Client: The target is UPF0346 protein CD29_09455 from Bacillales.

Target sequence: MRKSFYHFVLTYRGGDWSDQKSRFAESAFDDHGFPKTSTSFEEISSYIETKADDMLSTSAFDELWDIYRLKYEN

Starting nanobody, numbered sequentially: QVQLVESGGGLVQAGGSLRLSCAASGSISDFDNMGWYRQAPGKQREVVATSLDDGTTNYADSVKGRFTISRDNDKNTVDLQMNNLKPEDTADYYCRAQHIDDDGSAYDYWGQGTQVTVSS

Predicted complex (target, then binder):
């Protein structure tokens, strides 16, 4: 069963604040509008671009998405 | 209902080793993340090490190479092997477990802590 990107991201909560993945996870958790069930790159990347929230940084998103894709595309 | 119970803390001389263990019991057995945090007197709680259900591990820079986190999903335990201990490692150590359900709700559970004292 494929977990949503949001589910995957939440596993980075509670990490070191120097890690951009941990910061992204905490910000996504605080964002009530974050797509919680999506597995779609297009849907989530469009959401992040439209939201334009500096705390949901593109750099952290790209890093997290690469890990997520490799975990579920193999 | 989830209960986390830590064990293995104590007094040890600098350079020594301790192994902390945390056992989870209750209605949830599939944790997405388990880890160890610590809090020294007058300081904020900090992450020490985390282990995801896929085997991914992360460590604080201050413990890399000295501490090893390991997880046993069959027993619902997470252990922290602490080697080459330093006085700076003196703290209350807390186990944390995170469960994330299918709708994306996240639940954090904390143990009551176990004291580690490293004497010089």
């Amino acid at each position: 069963m494929r977990k949503s990107f949001y589910h995957f991201v939440l596993t980075y909560r509670g990490g070191d604040w120097s890690d951009q993945k941990s910061r992204f996870a905490e910000s996504a958790f605080d964002d009530h509008g974050f797509p919680k069930t999506s597995t779609s790159f297009e849907e989530i990347s469009s959401y992040i671009e439209t939201k334009a929230d500096d705390m949901l940084s593109t750099s952290a998103f790209d890093e997290l998405w690469d890990i997520y894709r490799l975990k579920y595309e193999n | 209902q989830v209960q986390l119970v830590e064990s293995g803390g104590g007094l040890v001389q600098a350079g020594g080793s301790l192994r902390l263990s945390c056992a989870a019991s209750g209605s949830i057995s599939d944790f997405d993340n388990m880890g160890w945090y610590r809090q020294a007197p007058g300081k904020q709680r900090e992450v020490v090490a985390t282990s995801l259900d896929d085997g991914t591990t992360n460590y604080a820079d201050s413990v890399k190479g000295r501490f090893t986190i390991s997880r046993d999903n069959d027993k619902n335990t997470v252990d922290l092997q602490m080697n080459n201990l330093k006085p700076e490692d003196t703290a209350d150590y807390y186990c944390r477990a995170q469960h994330i359900d299918d709708d994306g709700s996240a639940y954090d559970y904390w143990g009551q802590g176990t004291q580690v004292t490293v004497s010089s």

Consultant: All structures and binding effects here are computed predictions, not experimental measurements.

Client: The binder's D108, in CDR3, forms a salt bridge with the target's R13. Should D108->N go into the affinity-maturation round?

Consultant: No; it is predicted to undermine binding severely. No reliable pose emerges, probably because neutral asparagine cannot balance R13's charge.

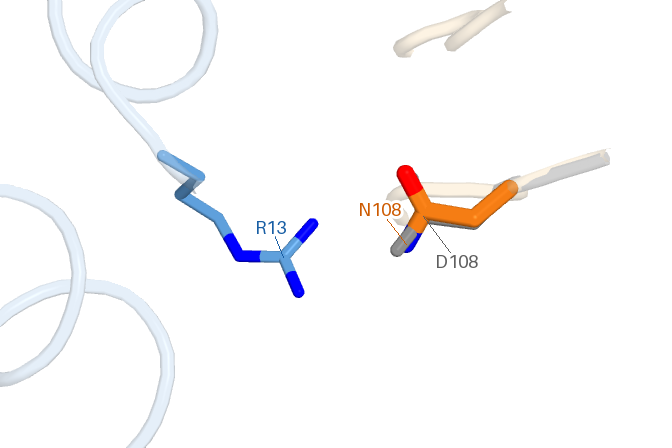
D108->N near target R13, overlaid on the earlier pose, with the old side chain gray, the new one orange and target residues blue. Dashes in these pictures mark polar contacts in a single prediction; only those that persist from model to model count as bonds in the text.

Client: Q98, also in CDR3, hydrogen-bonds to target R13 and the L10 backbone. Is predicted binding preserved, improved or reduced following Q98->W?

Consultant: Greatly reduced. The binder finds no convincing placement, suggesting tryptophan is too bulky here.

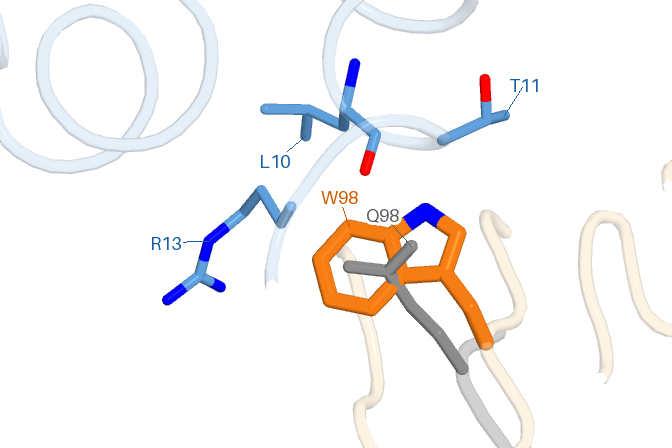
Q98->W near target L10, T11 and R13.

Client: In CDR2, L52 rests against target T11 and T56 has no lasting contact; CDR3's A106 meets target F29. Does L52->N + T56->W + A106->Y leave predicted binding unchanged?

Consultant: No, it goes up, and this becomes the baseline. N52 hydrogen-bonds to T11's side chain and backbone. W56 covers target Y12, G15, D19 and S22, hydrogen-bonding to D19, while Y106 spans L10, R13 and F29. The added surface probably outweighs losses such as binder D53's salt bridge to K3, though no single substitution can take the credit.

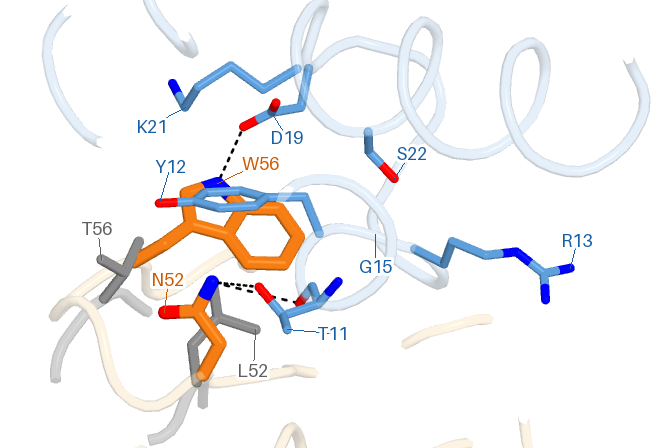
T56->W and L52->N near target T11, Y12 and D19, with the old binder overlaid on the new pose.

Client: Take that W56, lying across Y12, G15, D19 and S22. Up, down or flat: how does W56->E affect predicted binding?

Consultant: Far down, with no trustworthy pose. Glutamate probably both sacrifices the ring's broad contact and repels D19.

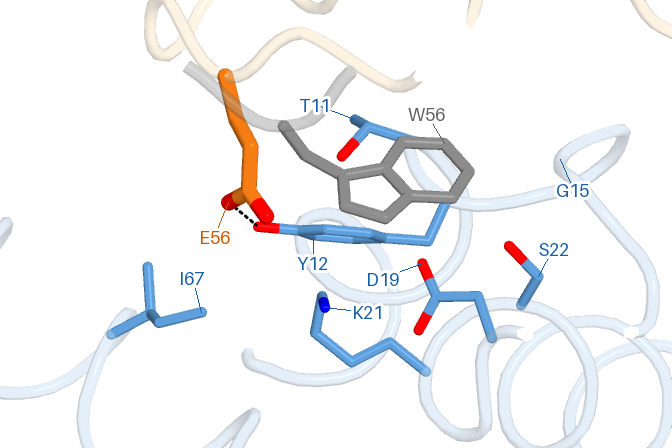
W56->E near target Y12, G15, D19 and S22.

Client: CDR3's G104 only grazes target L10. Should G104->N go into affinity maturation?

Consultant: Yes; it seems to boost modelled binding, so it joins the baseline. N104 lies against target Y6 and hydrogen-bonds to the K36 backbone, while binder D102 gains a salt bridge with K3. A small polar side chain apparently reaches partners glycine cannot.

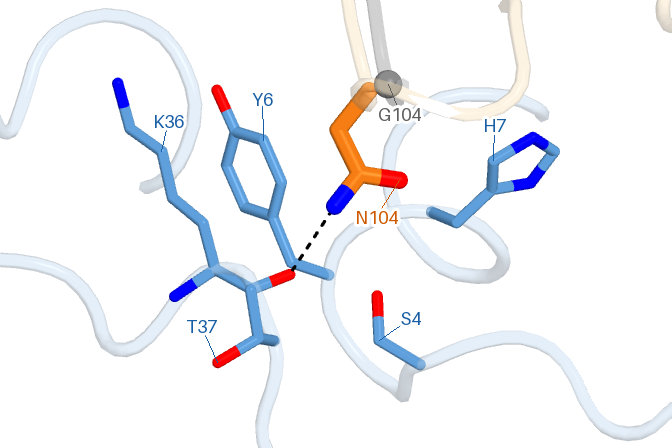
G104->N near target Y6, H7 and K36.

Client: Q98 still hydrogen-bonds to the L10 backbone. Is predicted binding preserved, improved or reduced following Q98->V?

Consultant: Improved, and V98 enters the baseline. The contacts don't explain it: valine has no steady target partner, and N52 loses its bond to the T11 backbone. Perhaps a compact residue suits the loop, consistent with the tryptophan result.

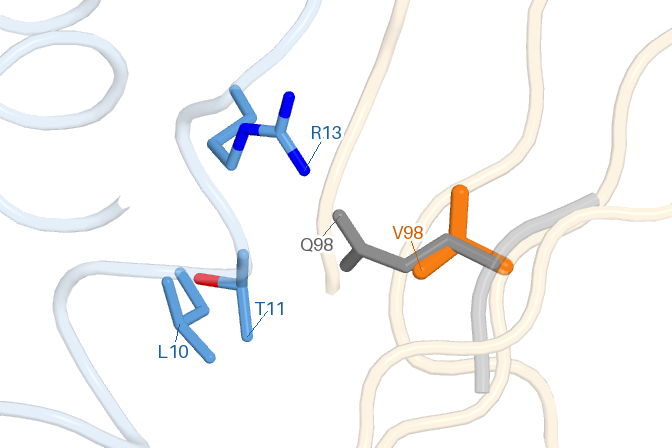
Q98->V near target L10, T11 and R13.

Client: CDR3's D101 hydrogen-bonds through its backbone to target H7. Does D101->T leave predicted binding unchanged?

Consultant: Yes, essentially, so the baseline keeps D101. Threonine makes the same backbone bond, which is probably why the side chain matters little.

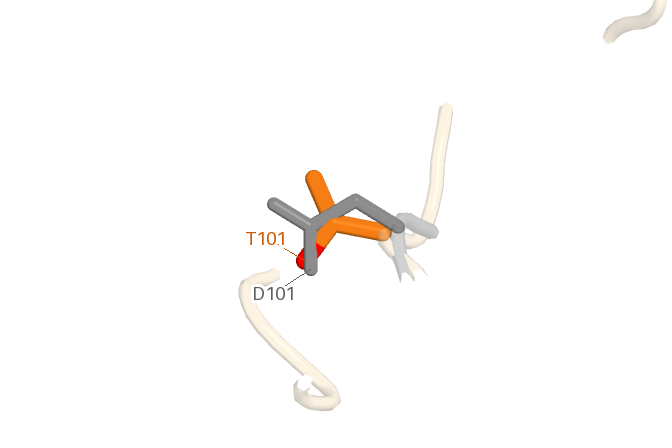
D101->T, with no target residue near enough to draw.

Client: N52 contacts target T11 and Y12; N104 contacts Y6, H7 and K36; Y106 contacts L10, R13 and F29. Up, down or flat for predicted binding with N52->L + N104->G + Y106->A?

Consultant: Sharply down, without a dependable pose. These reversions strip hydrogen-bonding groups and surface from both loops, and W56 and V98 apparently cannot compensate.

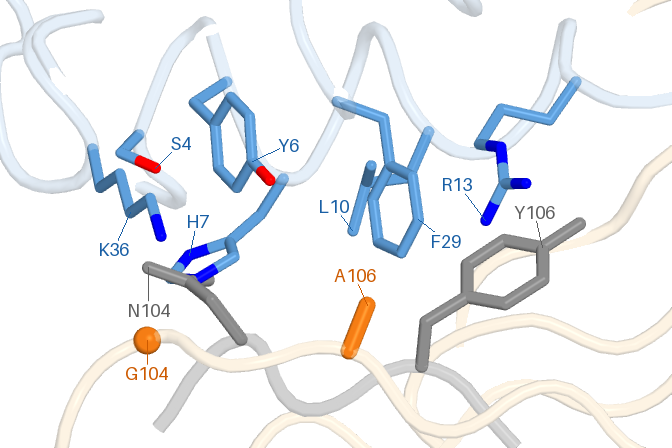
N104->G and Y106->A near target Y6, L10, F29 and K36.

Client: CDR3's I100 nestles against target H7, L10 and T11, and its backbone hydrogen-bonds to H7. Should I100->L go into affinity maturation?

Consultant: No; it is expected to weaken binding. Leucine still touches H7 and L10 but loses T11 and the backbone bond. Isoleucine's branching near the backbone probably fits this helix face better.

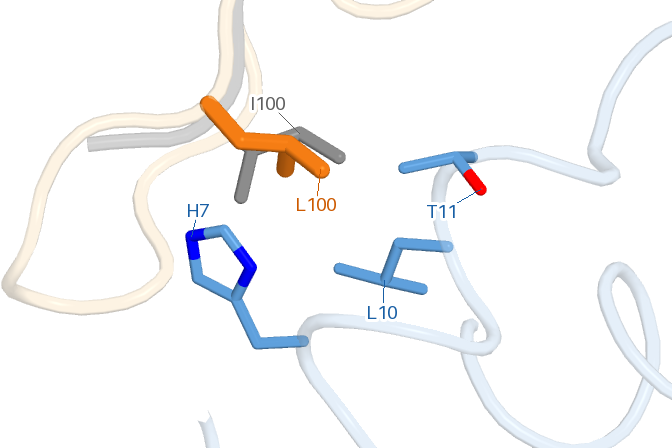
I100->L near target H7, L10 and T11.

Client: W56 covers the Y12 and D19 patch, D102 pairs with K3, and Y106 spans L10, R13 and F29. Is predicted binding preserved, improved or reduced following W56->I + D102->E + Y106->D?

Consultant: Heavily reduced, and no credible pose remains. Losing both aromatic rings is a plausible cause, but the substitutions' effects cannot be separated.

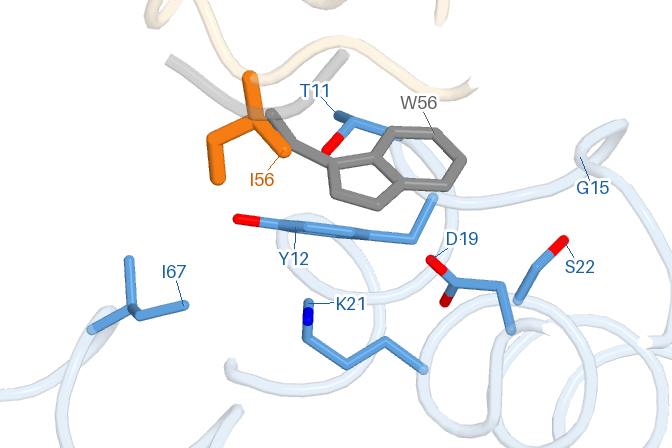
W56->I near target Y12, G15 and D19, overlaid on the earlier pose.

Client: Consider Y106 alone, against L10, R13 and F29. Does Y106->L leave predicted binding unchanged?

Consultant: No, it goes down steeply. Leucine touches the same residues, and although binder V47 loses target G15, the contacts offer little explanation. Hydrophobicity alone seems insufficient.

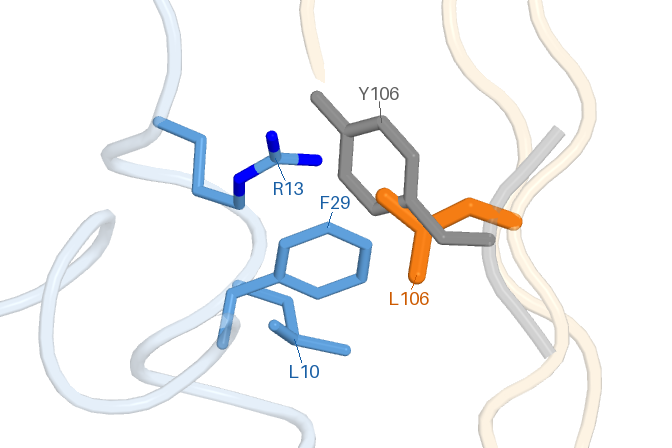
Y106->L near target L10, R13 and F29.

Client: CDR1's D32 leans on target T11, D102 pairs with K3, and Y106 meets L10, R13 and F29. Up, down or flat for predicted binding with D32->E + D102->T + Y106->G?

Consultant: Far down. E32 keeps T11, but T102 loses the salt bridge and G106 merely brushes L10 and F29. Binder D54 also stops resting on F8 and K71. These losses probably add up.

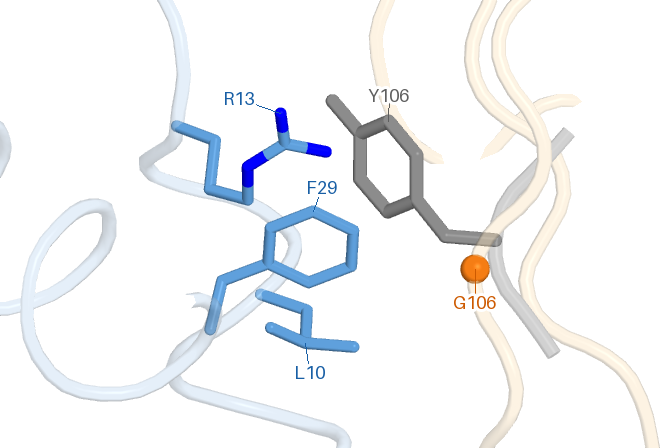
Y106->G near target L10, R13 and F29.

Client: Should Y106->P, at that same L10, R13 and F29 patch, go into affinity maturation?

Consultant: Optional; predicted binding seems about the same, and the baseline keeps tyrosine. Proline holds L10 and F29, though its R13 contact goes, as do the backbone bonds from I100 and D101 to H7. Its rigidity may compensate in a way leucine cannot, so an aromatic ring is apparently not essential.

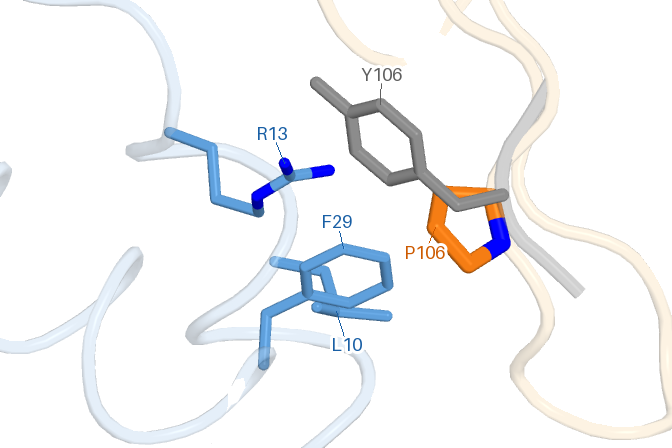
Y106->P near target L10, R13 and F29.

Client: CDR1's N33 hydrogen-bonds to the target's T11 backbone. Is predicted binding preserved, improved or reduced following N33->H?

Consultant: Reduced. Histidine keeps that bond and adds one to the R13 backbone, so the contacts don't account for the decline. The larger ring may fit less comfortably.

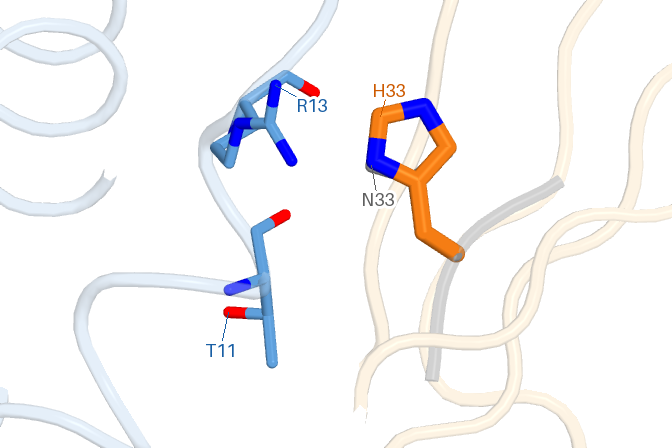
N33->H near target T11 and R13.

Client: W56 covers Y12, G15, D19 and S22; nearby N58 touches G15 and hydrogen-bonds to D19 and the D16 backbone; I100 meets H7, L10 and T11. Does W56->Y + N58->D + I100->Y leave predicted binding unchanged?

Consultant: No, it falls substantially. Y56 keeps Y12 and D19 and reaches target K21, but gives up G15 and S22. D58 loses D19, plausibly through charge repulsion, and Y100 trades T11 for a hydrogen bond to R13. Any of these could contribute.

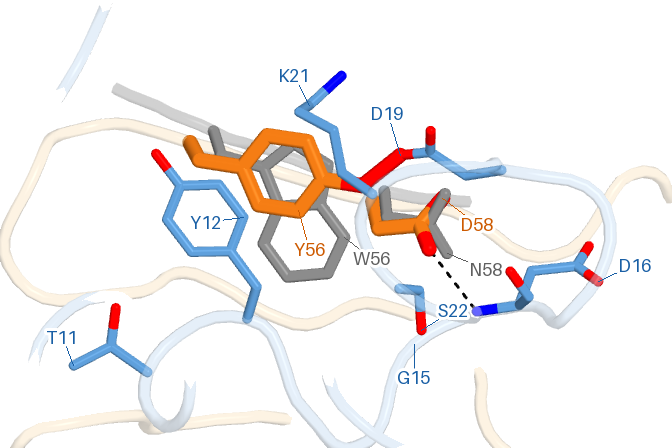
W56->Y and N58->D near target Y12, G15, D16 and D19.

Client: N33 bonds to the T11 backbone, W56 covers the Y12 and D19 patch, and Y106 spans L10, R13 and F29. Up, down or flat for predicted binding with N33->Q + W56->T + Y106->P?

Consultant: Markedly down, and the pose shifts. Q33 keeps its bond and P106 holds L10 and F29, but T56 leaves its patch to hydrogen-bond with target K71, and N52 loses T11. Proline alone was tolerated, so suspicion falls on the other substitutions, especially the lost tryptophan.

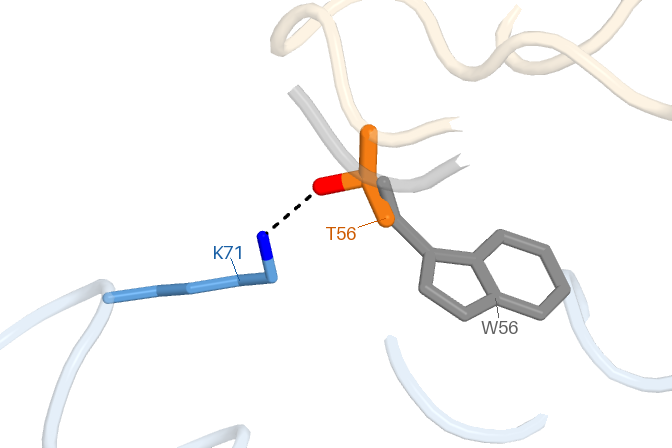
W56->T near target K71, with the old binder overlaid on the new pose.

Client: In CDR2, D54 touches target F8 and forms a salt bridge with K71, while Y59 skims D16. CDR3's R96 skims R13 and G14. Should D54->E + Y59->F + R96->D go into affinity maturation?

Consultant: No; it seems to undermine modelled binding. E54 keeps its partners and adds Y12, which N52 loses. F59 still skims D16, and D96 has no stable contact. The cause is unclear, though reversing the charge at 96 might unsettle the binder's loop.

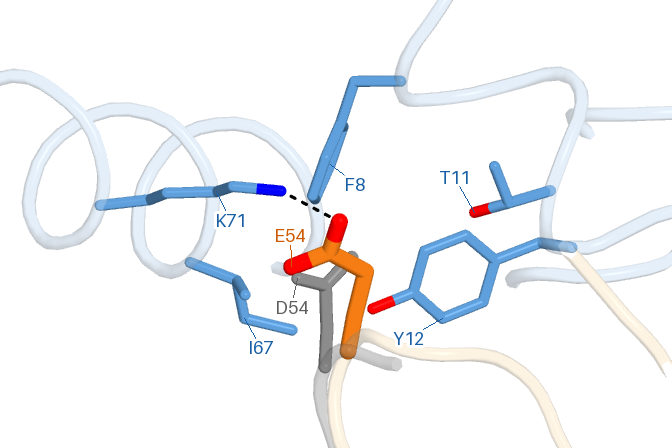
D54->E near target F8, Y12 and K71.

Client: N33 bonds to the T11 backbone, N104 meets Y6, H7 and K36, and Y106 meets L10, R13 and F29. Is predicted binding preserved, improved or reduced following N33->Q + N104->G + Y106->A?

Consultant: Strongly reduced. Q33 adds a bond to the R13 backbone, but G104 only grazes H7 and A106 has no steady partner. Framework residues Y37 and V47 also let go of target G14, G15 and D16. Weaker CDR3 anchoring plausibly loosens the wider interface.

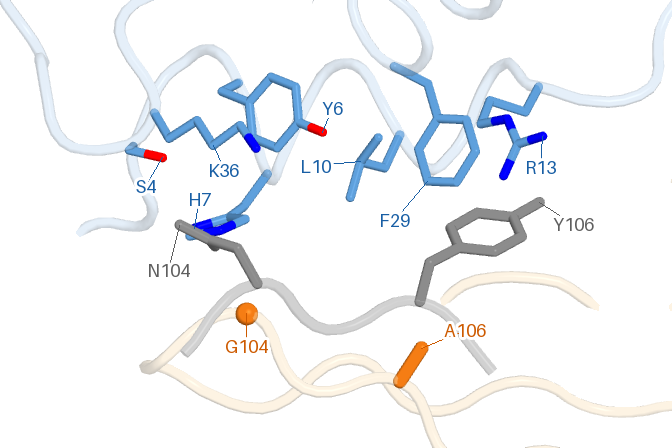
N104->G and Y106->A near target Y6, H7, L10 and F29.

Client: Which design is best overall?

Consultant: The baseline carrying L52->N + T56->W + Q98->V + G104->N + A106->Y. It is predicted to bind far better than the start, with a confidently modelled interface.

Final sequence: QVQLVESGGGLVQAGGSLRLSCAASGSISDFDNMGWYRQAPGKQREVVATSNDDGWTNYADSVKGRFTISRDNDKNTVDLQMNNLKPEDTADYYCRAVHIDDDNSYYDYWGQGTQVTVSS

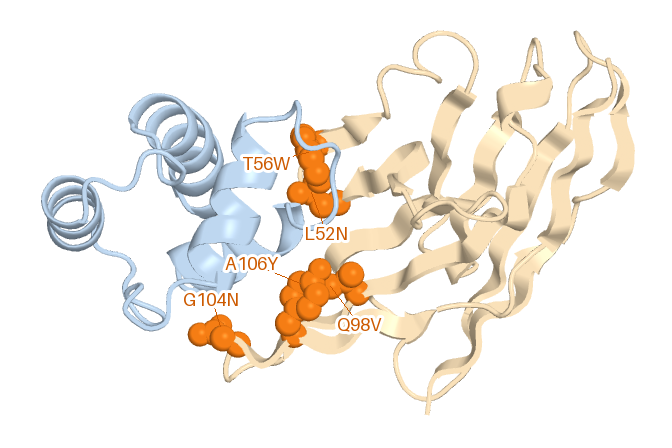
The final complex, target pale blue and binder pale orange, with side chains that differ from the start as orange spheres.

Client: What does this target want from a binder?

Consultant: The predictions favor shape-matched side chains along the target helix bearing H7, L10 and T11: isoleucine at binder position 100, and tyrosine or proline at 106 against L10 and F29. They favor tryptophan at 56 over the Y12 and D19 patch, compact valine at 98, and asparagines at 33 and 104 to bond with the target backbone.

The best design also uses N52 at T11, N58 at D16 and D19, and D54 and D102 opposite K71 and K3, though none was changed alone. Keep D108, whose charge appeared important in the starting design; position 101 tolerates threonine.

The predictions argue against an acid at 56 near D19, bulk at 98, histidine at 33, and leucine at 100 or 106. A substitution that keeps or even adds contacts can still lower predicted binding.